Engineer: The target is a DUF2158 domain-containing protein, possibly just one domain of it, with this sequence: MNEDANKRLRCRPGDTARVVDSSNDALIGRTVEVAQLHFDGRWECVLEGGAVIGLADDGMGLLLTRDWLFPDCCLEPKHVRHREPLSALAESLAA

The starting design is an 82-residue minibinder: SNEMVTMRVHLVFESDEGSVEEHYEYEVPEGEIEEIVQQFISVLKKQVKARKAKRVIFRYEVLGRTFVVWIDKNGNVRMEEE

Structure prediction before any mutation:
């Protein structure tokens, strides 16, 4: 089950991503560093820039933190497309 | 300014069943105080509804000044300095 969920993930560890959806309006549009997949299937992320007030997951009050969990569908990875070396691409086409 | 200042927060959620009080203390960059207050107001508008409260009284103290913000279940906001 976890393997199938992982196959559909858009983010990978180490990605930079934009938050495209959240119940916390202050998080929408922010950039995060994607760290690792949490055991509940959400990404552990660290905000770029300032901390944001939010409700603790365990209901233990309001936190001011840069550490946030996001479902994969709420993140848009900012992949810089890695250009193939022209020599490698040209060789592939000639063959 | 990026100096860190202490922001003390006192919340009172009022409902038909009584009141719930919460206290928080944060270290915030002085230049981010207004943004953090707006984040609080945004979160509290949702929390008033989620807790089925009539309103929340959000009192905060920062840089020797005290402010009181009333937020009702309809999202109406009123702010005054004490």
């Amino acid at each position: 089950m976890n393997e199938d969920a992982n196959k559909r993930l858009r983010c990978r560890p180490g990605d930079t991503a934009r938050v495209v959806d959240s119940s916390n309006d202050a998080l929408i549009g922010r950039t995060v560093e994607v760290a690792q997949l949490h055991f509940d299937g959400r990404w552990e992320c660290v905000l770029e820039g300032g901390a944001v007030i939010g409700l603790a997951d365990d209901g233990m009050g309001l936190l001011l933190t840069r550490d946030w969990l996001f479902p994969d569908c709420c993140l848009e990875p900012k992949h810089v497309r890695h250009r193939e070396p022209l020599s490698a691409l040209a060789e592939s086409l000639a063959a | 300014s990026n100096e860190m200042v202490t922001m003390r927060v006192h919340l009172v959620f009022e409902s038909d069943e009584g009141s719930v009080e919460e206290h928080y203390e944060y270290e915030v960059p002085e230049g981010e105080i207004e943004e953090i207050v707006q984040q609080f107001i945004s979160v509290l508008k949702k929390q008033v509804k989620a807790r089925k409260a009539k309103r929340v009284i959000f009192r905060y103290e920062v840089l020797g000044r005290t402010f009181v913000v009333w937020i009702d279940k309809n999202g109406n906001v009123r702010m005054e300095e004490e």

Where does it sit on the target?

Analyst: It covers a largely hydrophobic patch on the target's strands, including I53, L55, L62 and L64, with S23, D25 and A26 alongside. The binder meets it with Y24 and Y26 on strand 2, and I36, Q39, F40, K46 and Q47 on helix 1. All structures here are computer models, and every effect on binding is predicted from them, not measured.

Engineer: Call the best design so far the reference, and make each mutation on that. What does Y26I do?

Analyst: Binder Y26 rests against target I53 and L64 and hydrogen-bonds to the backbone of L62. With isoleucine, the design underperforms the start by a wide margin in silico, and no reliable pose emerges. A short, branched side chain probably cannot cover the surface that the ring spans.

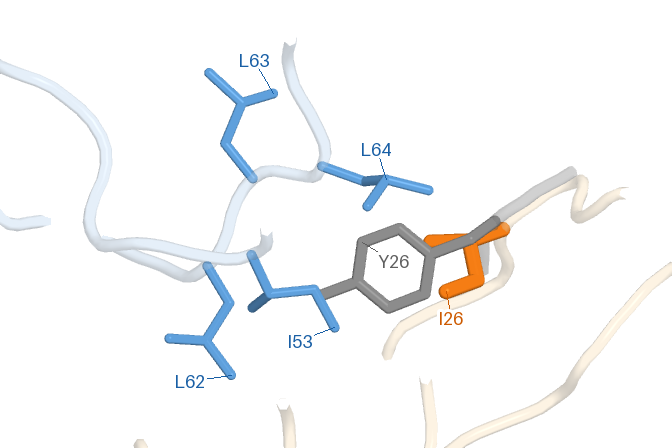
Y26I is shown with target I53, L62, L63 and L64, with the old side chain gray, the new one orange and target residues blue. Each close-up shows one of several predicted models, with close polar atoms joined by dashes; the text follows the consensus of the predictions, so the two can differ.

Engineer: What about E3K, in a binder loop?

Analyst: E3 has no lasting contact with the target. The design comes out about level with the reference and is not kept. Lysine finds no partner either, which likely explains why reversing the charge matters so little.

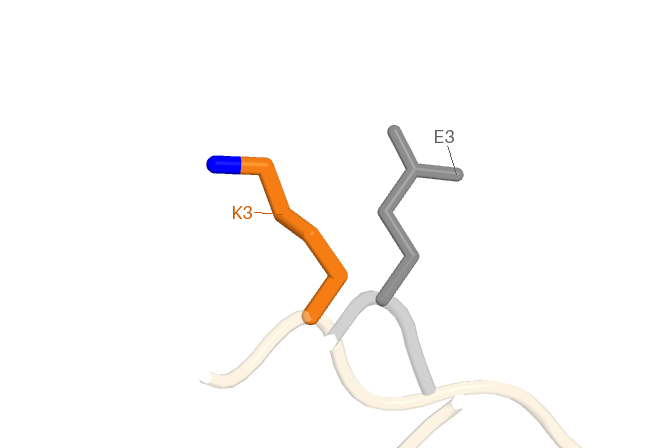
E3K is shown with no target residue near enough to draw.

Engineer: And K49P, in helix 1?

Analyst: Binder K49 also lacks a steady target partner. This design outperforms the reference in silico and replaces it. Proline makes no steady contact itself, though binder Y26 now also touches target L63. Proline restricts the backbone and often disrupts helices, so it may shift how the binder sits, but the contacts do not establish a cause.

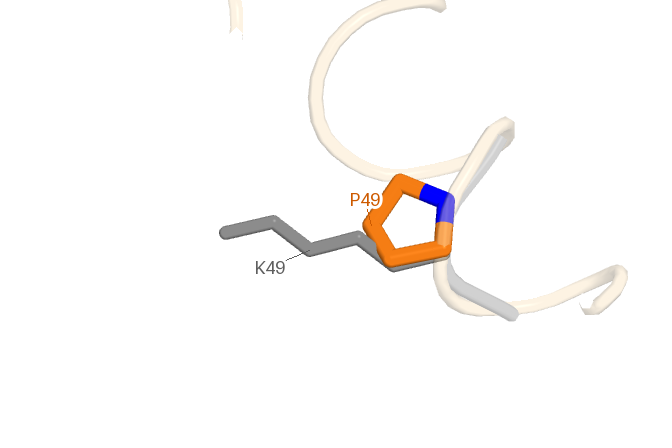
K49P is shown on helix 1, with no target residue within drawing range.

Engineer: With P49 in place, how does F40T fare?

Analyst: Binder F40 presses on target I53 and L62 from helix 1. Threonine outperforms it in silico, so F40T joins the reference. T40 only grazes those residues, while binder V43 and Q47 settle against target L55. Binder Y26 loses its contact with target L63, and binder K46 its salt bridge to target D25. Removing the bulky ring may let the helix seat better around L55.

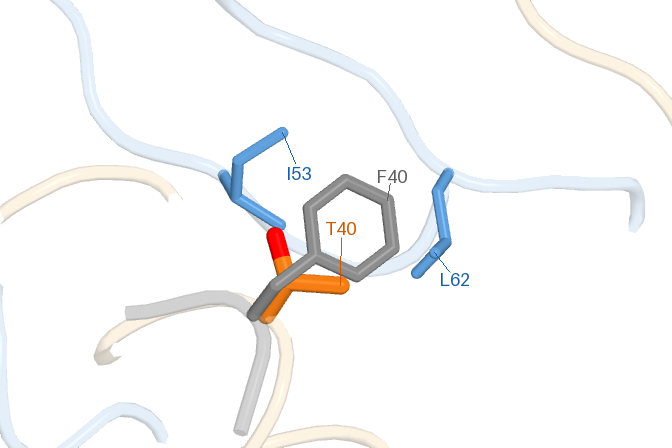
F40T is shown beside target I53 and L62.

Engineer: What happens with T40W at that same position?

Analyst: Binder T40 makes only light contact with target I53 and L62. The tryptophan design underperforms severely in silico and cannot be placed with confidence. Taken with phenylalanine, this suggests that there is little room here, even though the neighbors are hydrophobic.

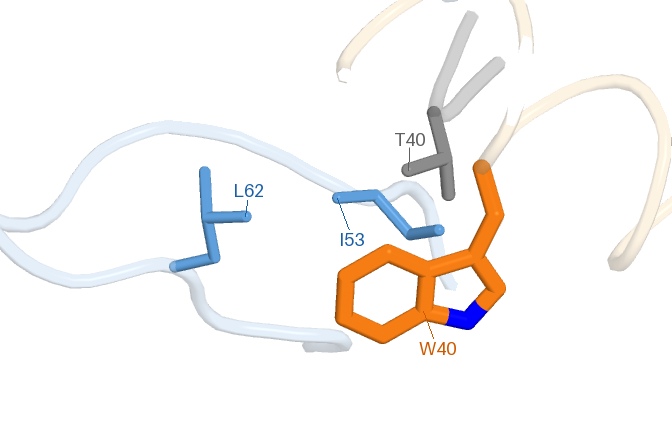
T40W is shown with target I53 and L62.

Engineer: How about Y26M on strand 2?

Analyst: The binder's tyrosine still covers target I53 and L64 and bonds to the L62 backbone. In silico, methionine heavily underperforms it. M26 reaches I53 and L64, and binder Q39 gains packing against I53, but the hydrogen bond is gone. A flexible chain may be a poor substitute for a flat, rigid ring.

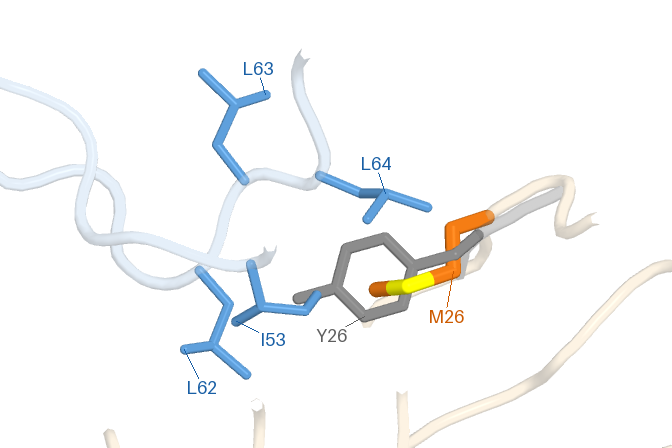
Y26M is shown among target I53, L62, L63 and L64.

Engineer: What does the pair E27G+K46R give?

Analyst: Binder E27, on strand 2, brushes target L64, while K46, on helix 1, hydrogen-bonds to the backbone of target S23. The pair greatly underperforms the reference in silico, leaving no dependable pose. Glycine could loosen the strand, or arginine could fit poorly, and their effects cannot be separated.

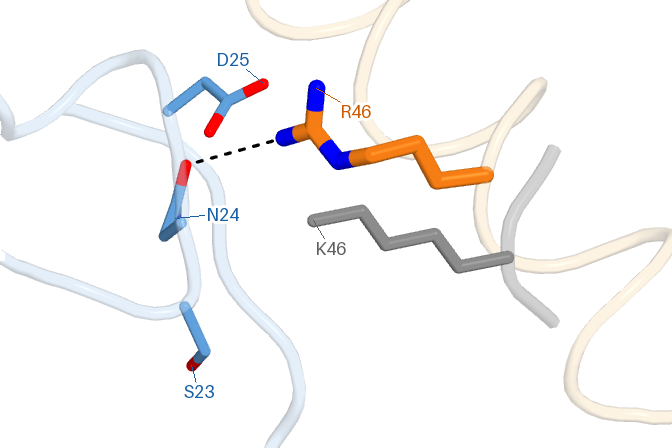
K46R is shown near target S23, N24 and D25.

Engineer: And Y26D?

Analyst: This replaces the binder ring that lies over target I53 and L64 and bonds to L62. The design underperforms by a large margin in silico, and its placement is uncertain. Burying a short, charged side chain against hydrophobic residues would probably cost hydration with little in return.

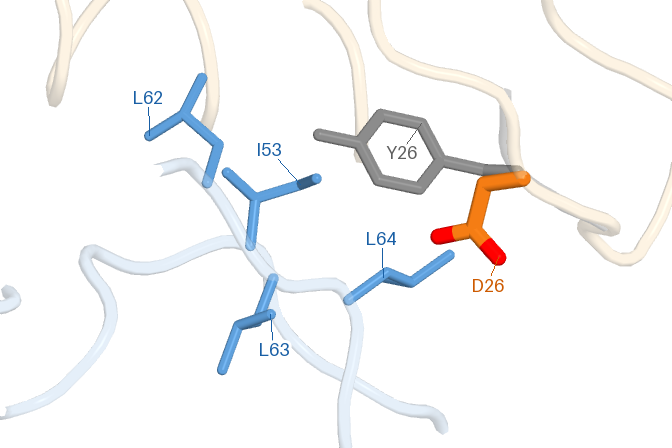
Y26D is laid onto the earlier design's pose beside target I53, L62, L63 and L64.

Engineer: How does L11R+E32D compare?

Analyst: Binder L11, on strand 1, just reaches target L62, and loop residue E32 skims target G50. Together the mutations underperform badly in silico, with no trustworthy pose. Arginine may disturb hydrophobic packing in the binder or at the interface, but the shorter aspartate could contribute too.

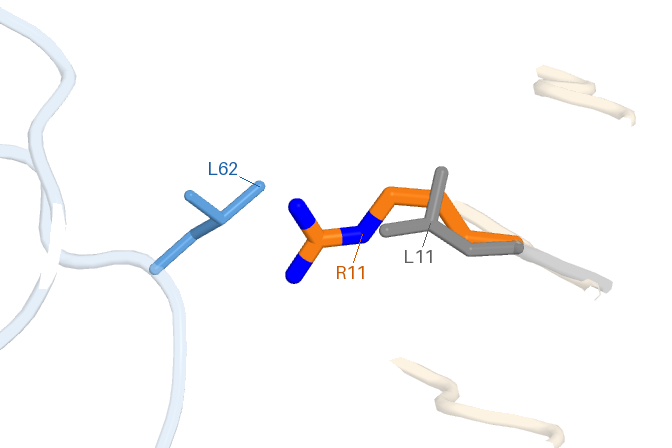
L11R is overlaid on the earlier design's pose next to target L62.

Engineer: What about I36L, in helix 1?

Analyst: Binder I36 sits against target I53 and L64. Leucine underperforms it in silico. It touches the same two residues, so the contacts do not explain the loss, though its different branching may fit less snugly.

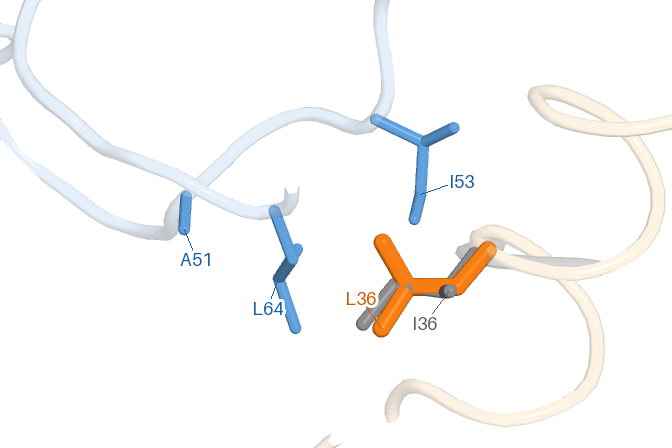
I36L is shown with target A51, I53 and L64.

Engineer: A turn along the helix, what does Q39V do?

Analyst: Binder Q39 lies against target A26 and V52 and hydrogen-bonds to the backbone of I53. The valine design falls far behind, underperforming in silico with no reliable pose. Valine has neither the reach nor the amide of glutamine, so losing that bond is a plausible cause.

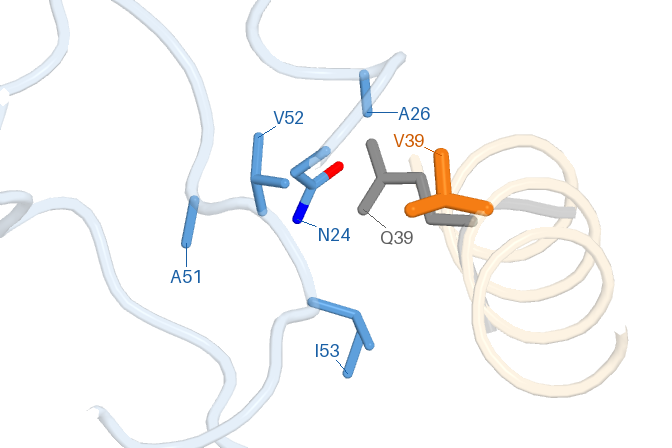
Q39V is placed on the earlier design's pose near target A26, V52 and I53.

Engineer: And E32F+K46R?

Analyst: Binder E32 lightly touches target G50, and binder K46 bonds to the backbone of target S23. In silico, this design strongly underperforms the reference. Yet F32 still grazes G50 and R46 keeps the bond, so the contacts offer no explanation. Both designs containing K46R do poorly, but neither tests it alone.

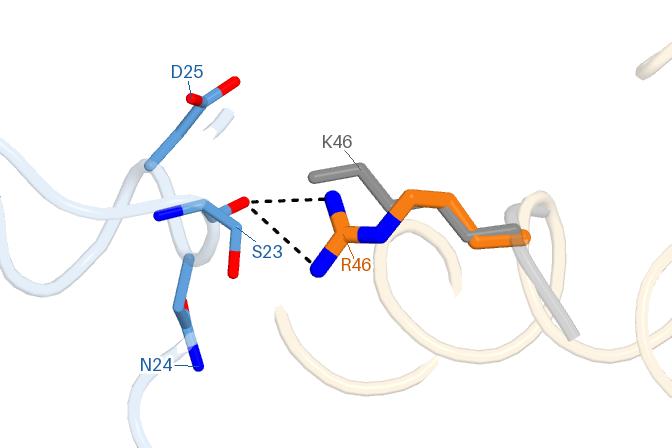
K46R is shown alongside target S23, N24 and D25.

Engineer: How does Q39I turn out?

Analyst: The binder's glutamine contacts target A26 and V52 and bonds to the I53 backbone. Isoleucine underperforms it sharply in silico, and no pose is convincing. As with valine, the side chain cannot hydrogen-bond and branches close to the helix backbone, which suggests that this spot needs length and a polar tip.

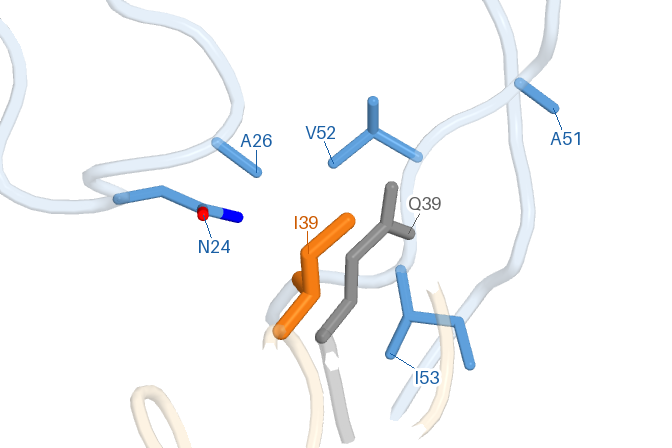
Q39I is shown near target A26, V52 and I53.

Engineer: What about Y24F+Y26F, both on strand 2?

Analyst: Binder Y24 lies on target G61 and L62, Y26 lies on I53 and L64, and both bond to the L62 backbone. The double mutation underperforms in silico. F24 keeps its packing, F26 spreads over target I53, L62, L63 and L64, and binder Q39 gains packing on I53. Both hydrogen bonds to L62 disappear, however, and the extra packing apparently does not make up for them.

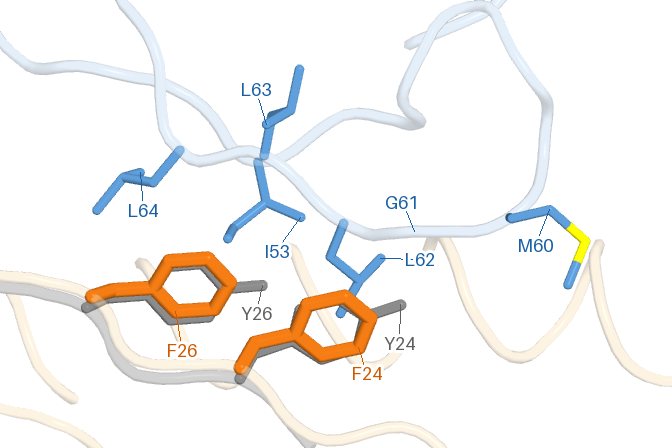
Y24F and Y26F are shown with target I53, G61, L62, L63 and L64.

Engineer: And Y26F+E35I?

Analyst: Binder Y26 has its contacts with target I53, L64 and the L62 backbone, while E35, on helix 1, has no steady partner. The design roughly matches the reference in silico, so neither mutation is kept. F26 touches target I53, L62, L63 and L64, and I35 stays off the interface. With binder Y24 still present, broader packing may offset the lost bond, although E35I could mask an effect.

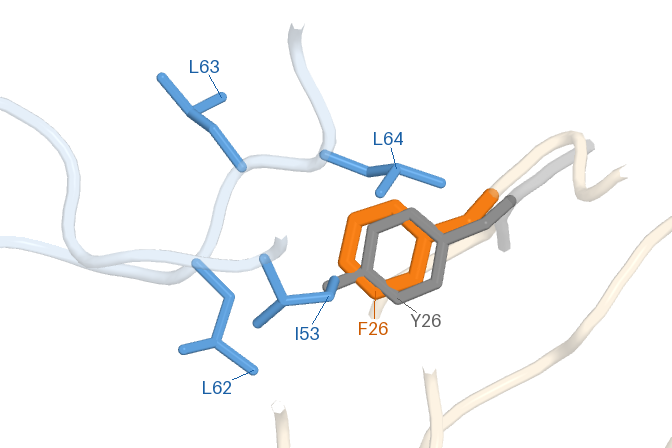
Y26F is shown against target I53, L62, L63 and L64.

Engineer: What does Y24W do?

Analyst: Binder Y24 covers target G61 and L62 and bonds to the L62 backbone. Tryptophan underperforms it by a long way in silico. The larger ring lies on target M60 and G61, giving up both interactions with L62. Binder K46 regains its salt bridge to target D25, but the hold on L62 seems to matter more.

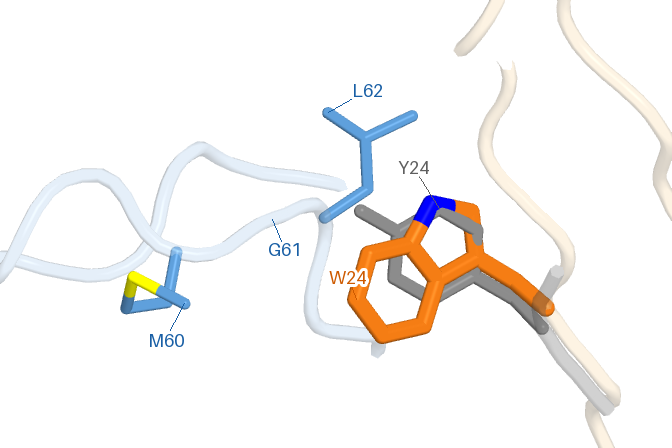
Y24W is shown beside target M60, G61 and L62.

Engineer: How does Y26F+I36Y fare?

Analyst: Binder Y26 and I36 both rest on target I53 and L64, and Y26 also bonds to the L62 backbone. This design outperforms the reference in silico and takes its place. F26 spans target I53, L62, L63 and L64. Y36 keeps I53 and L64, adds packing on target A51 and hydrogen-bonds to its backbone. The salt bridge from binder K46 to target D25 also returns. The reach of Y36 is a plausible reason, but neither mutation appears alone, so the gain belongs to the pair.

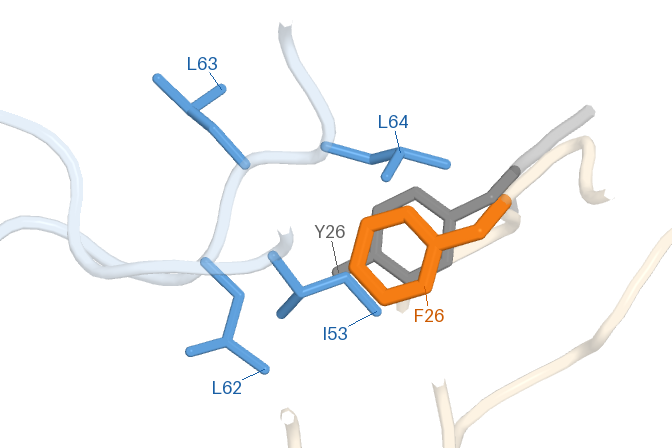
Y26F is shown with target I53, L62, L63 and L64.

Engineer: Which design is best overall?

Analyst: The one carrying Y26F+I36Y+F40T+K49P. It far outperforms the start in silico, and its interface is predicted with confidence. Its sequence is: SNEMVTMRVHLVFESDEGSVEEHYEFEVPEGEIEEYVQQTISVLKKQVPARKAKRVIFRYEVLGRTFVVWIDKNGNVRMEEE

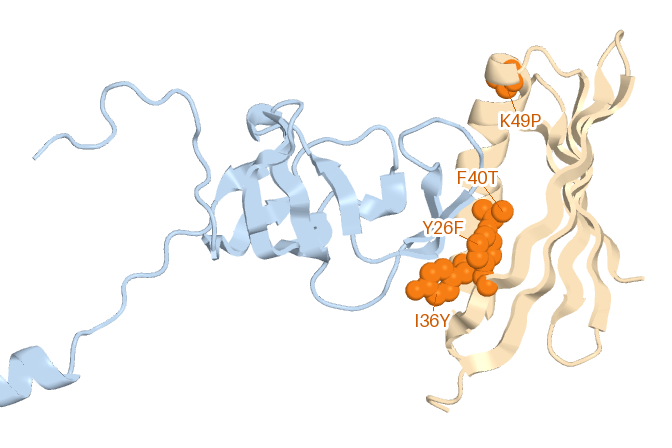
The final complex is shown with the target pale blue, the binder pale orange and the side chains that differ from the start as orange spheres.

Engineer: So what does this target want from a binder?

Analyst: The predictions favor aromatic rings over its hydrophobic strands, together with hydrogen bonds to its backbone. On binder strand 2, that means tyrosine at 24, bonding to target L62, and phenylalanine or tyrosine at 26, covering target I53 and L64. On helix 1, they favor tyrosine at 36, paired with F26 and reaching target A51, glutamine at 39 for the backbone of target I53, and a small residue such as threonine at 40. Binder V43 and Q47 cover target L55, while binder K46 engages target S23 and D25. Proline at binder position 49 helps for reasons that remain unclear.

On the binder, the predictions disfavor tryptophan at 24 or 40, the non-aromatic replacements at 26, leucine at 36, branched hydrophobic residues at 39, and removing both strand 2 tyrosine hydroxyls at once. L11R, E27G, E32D, E32F and K46R also call for caution, though each appears only as part of a pair.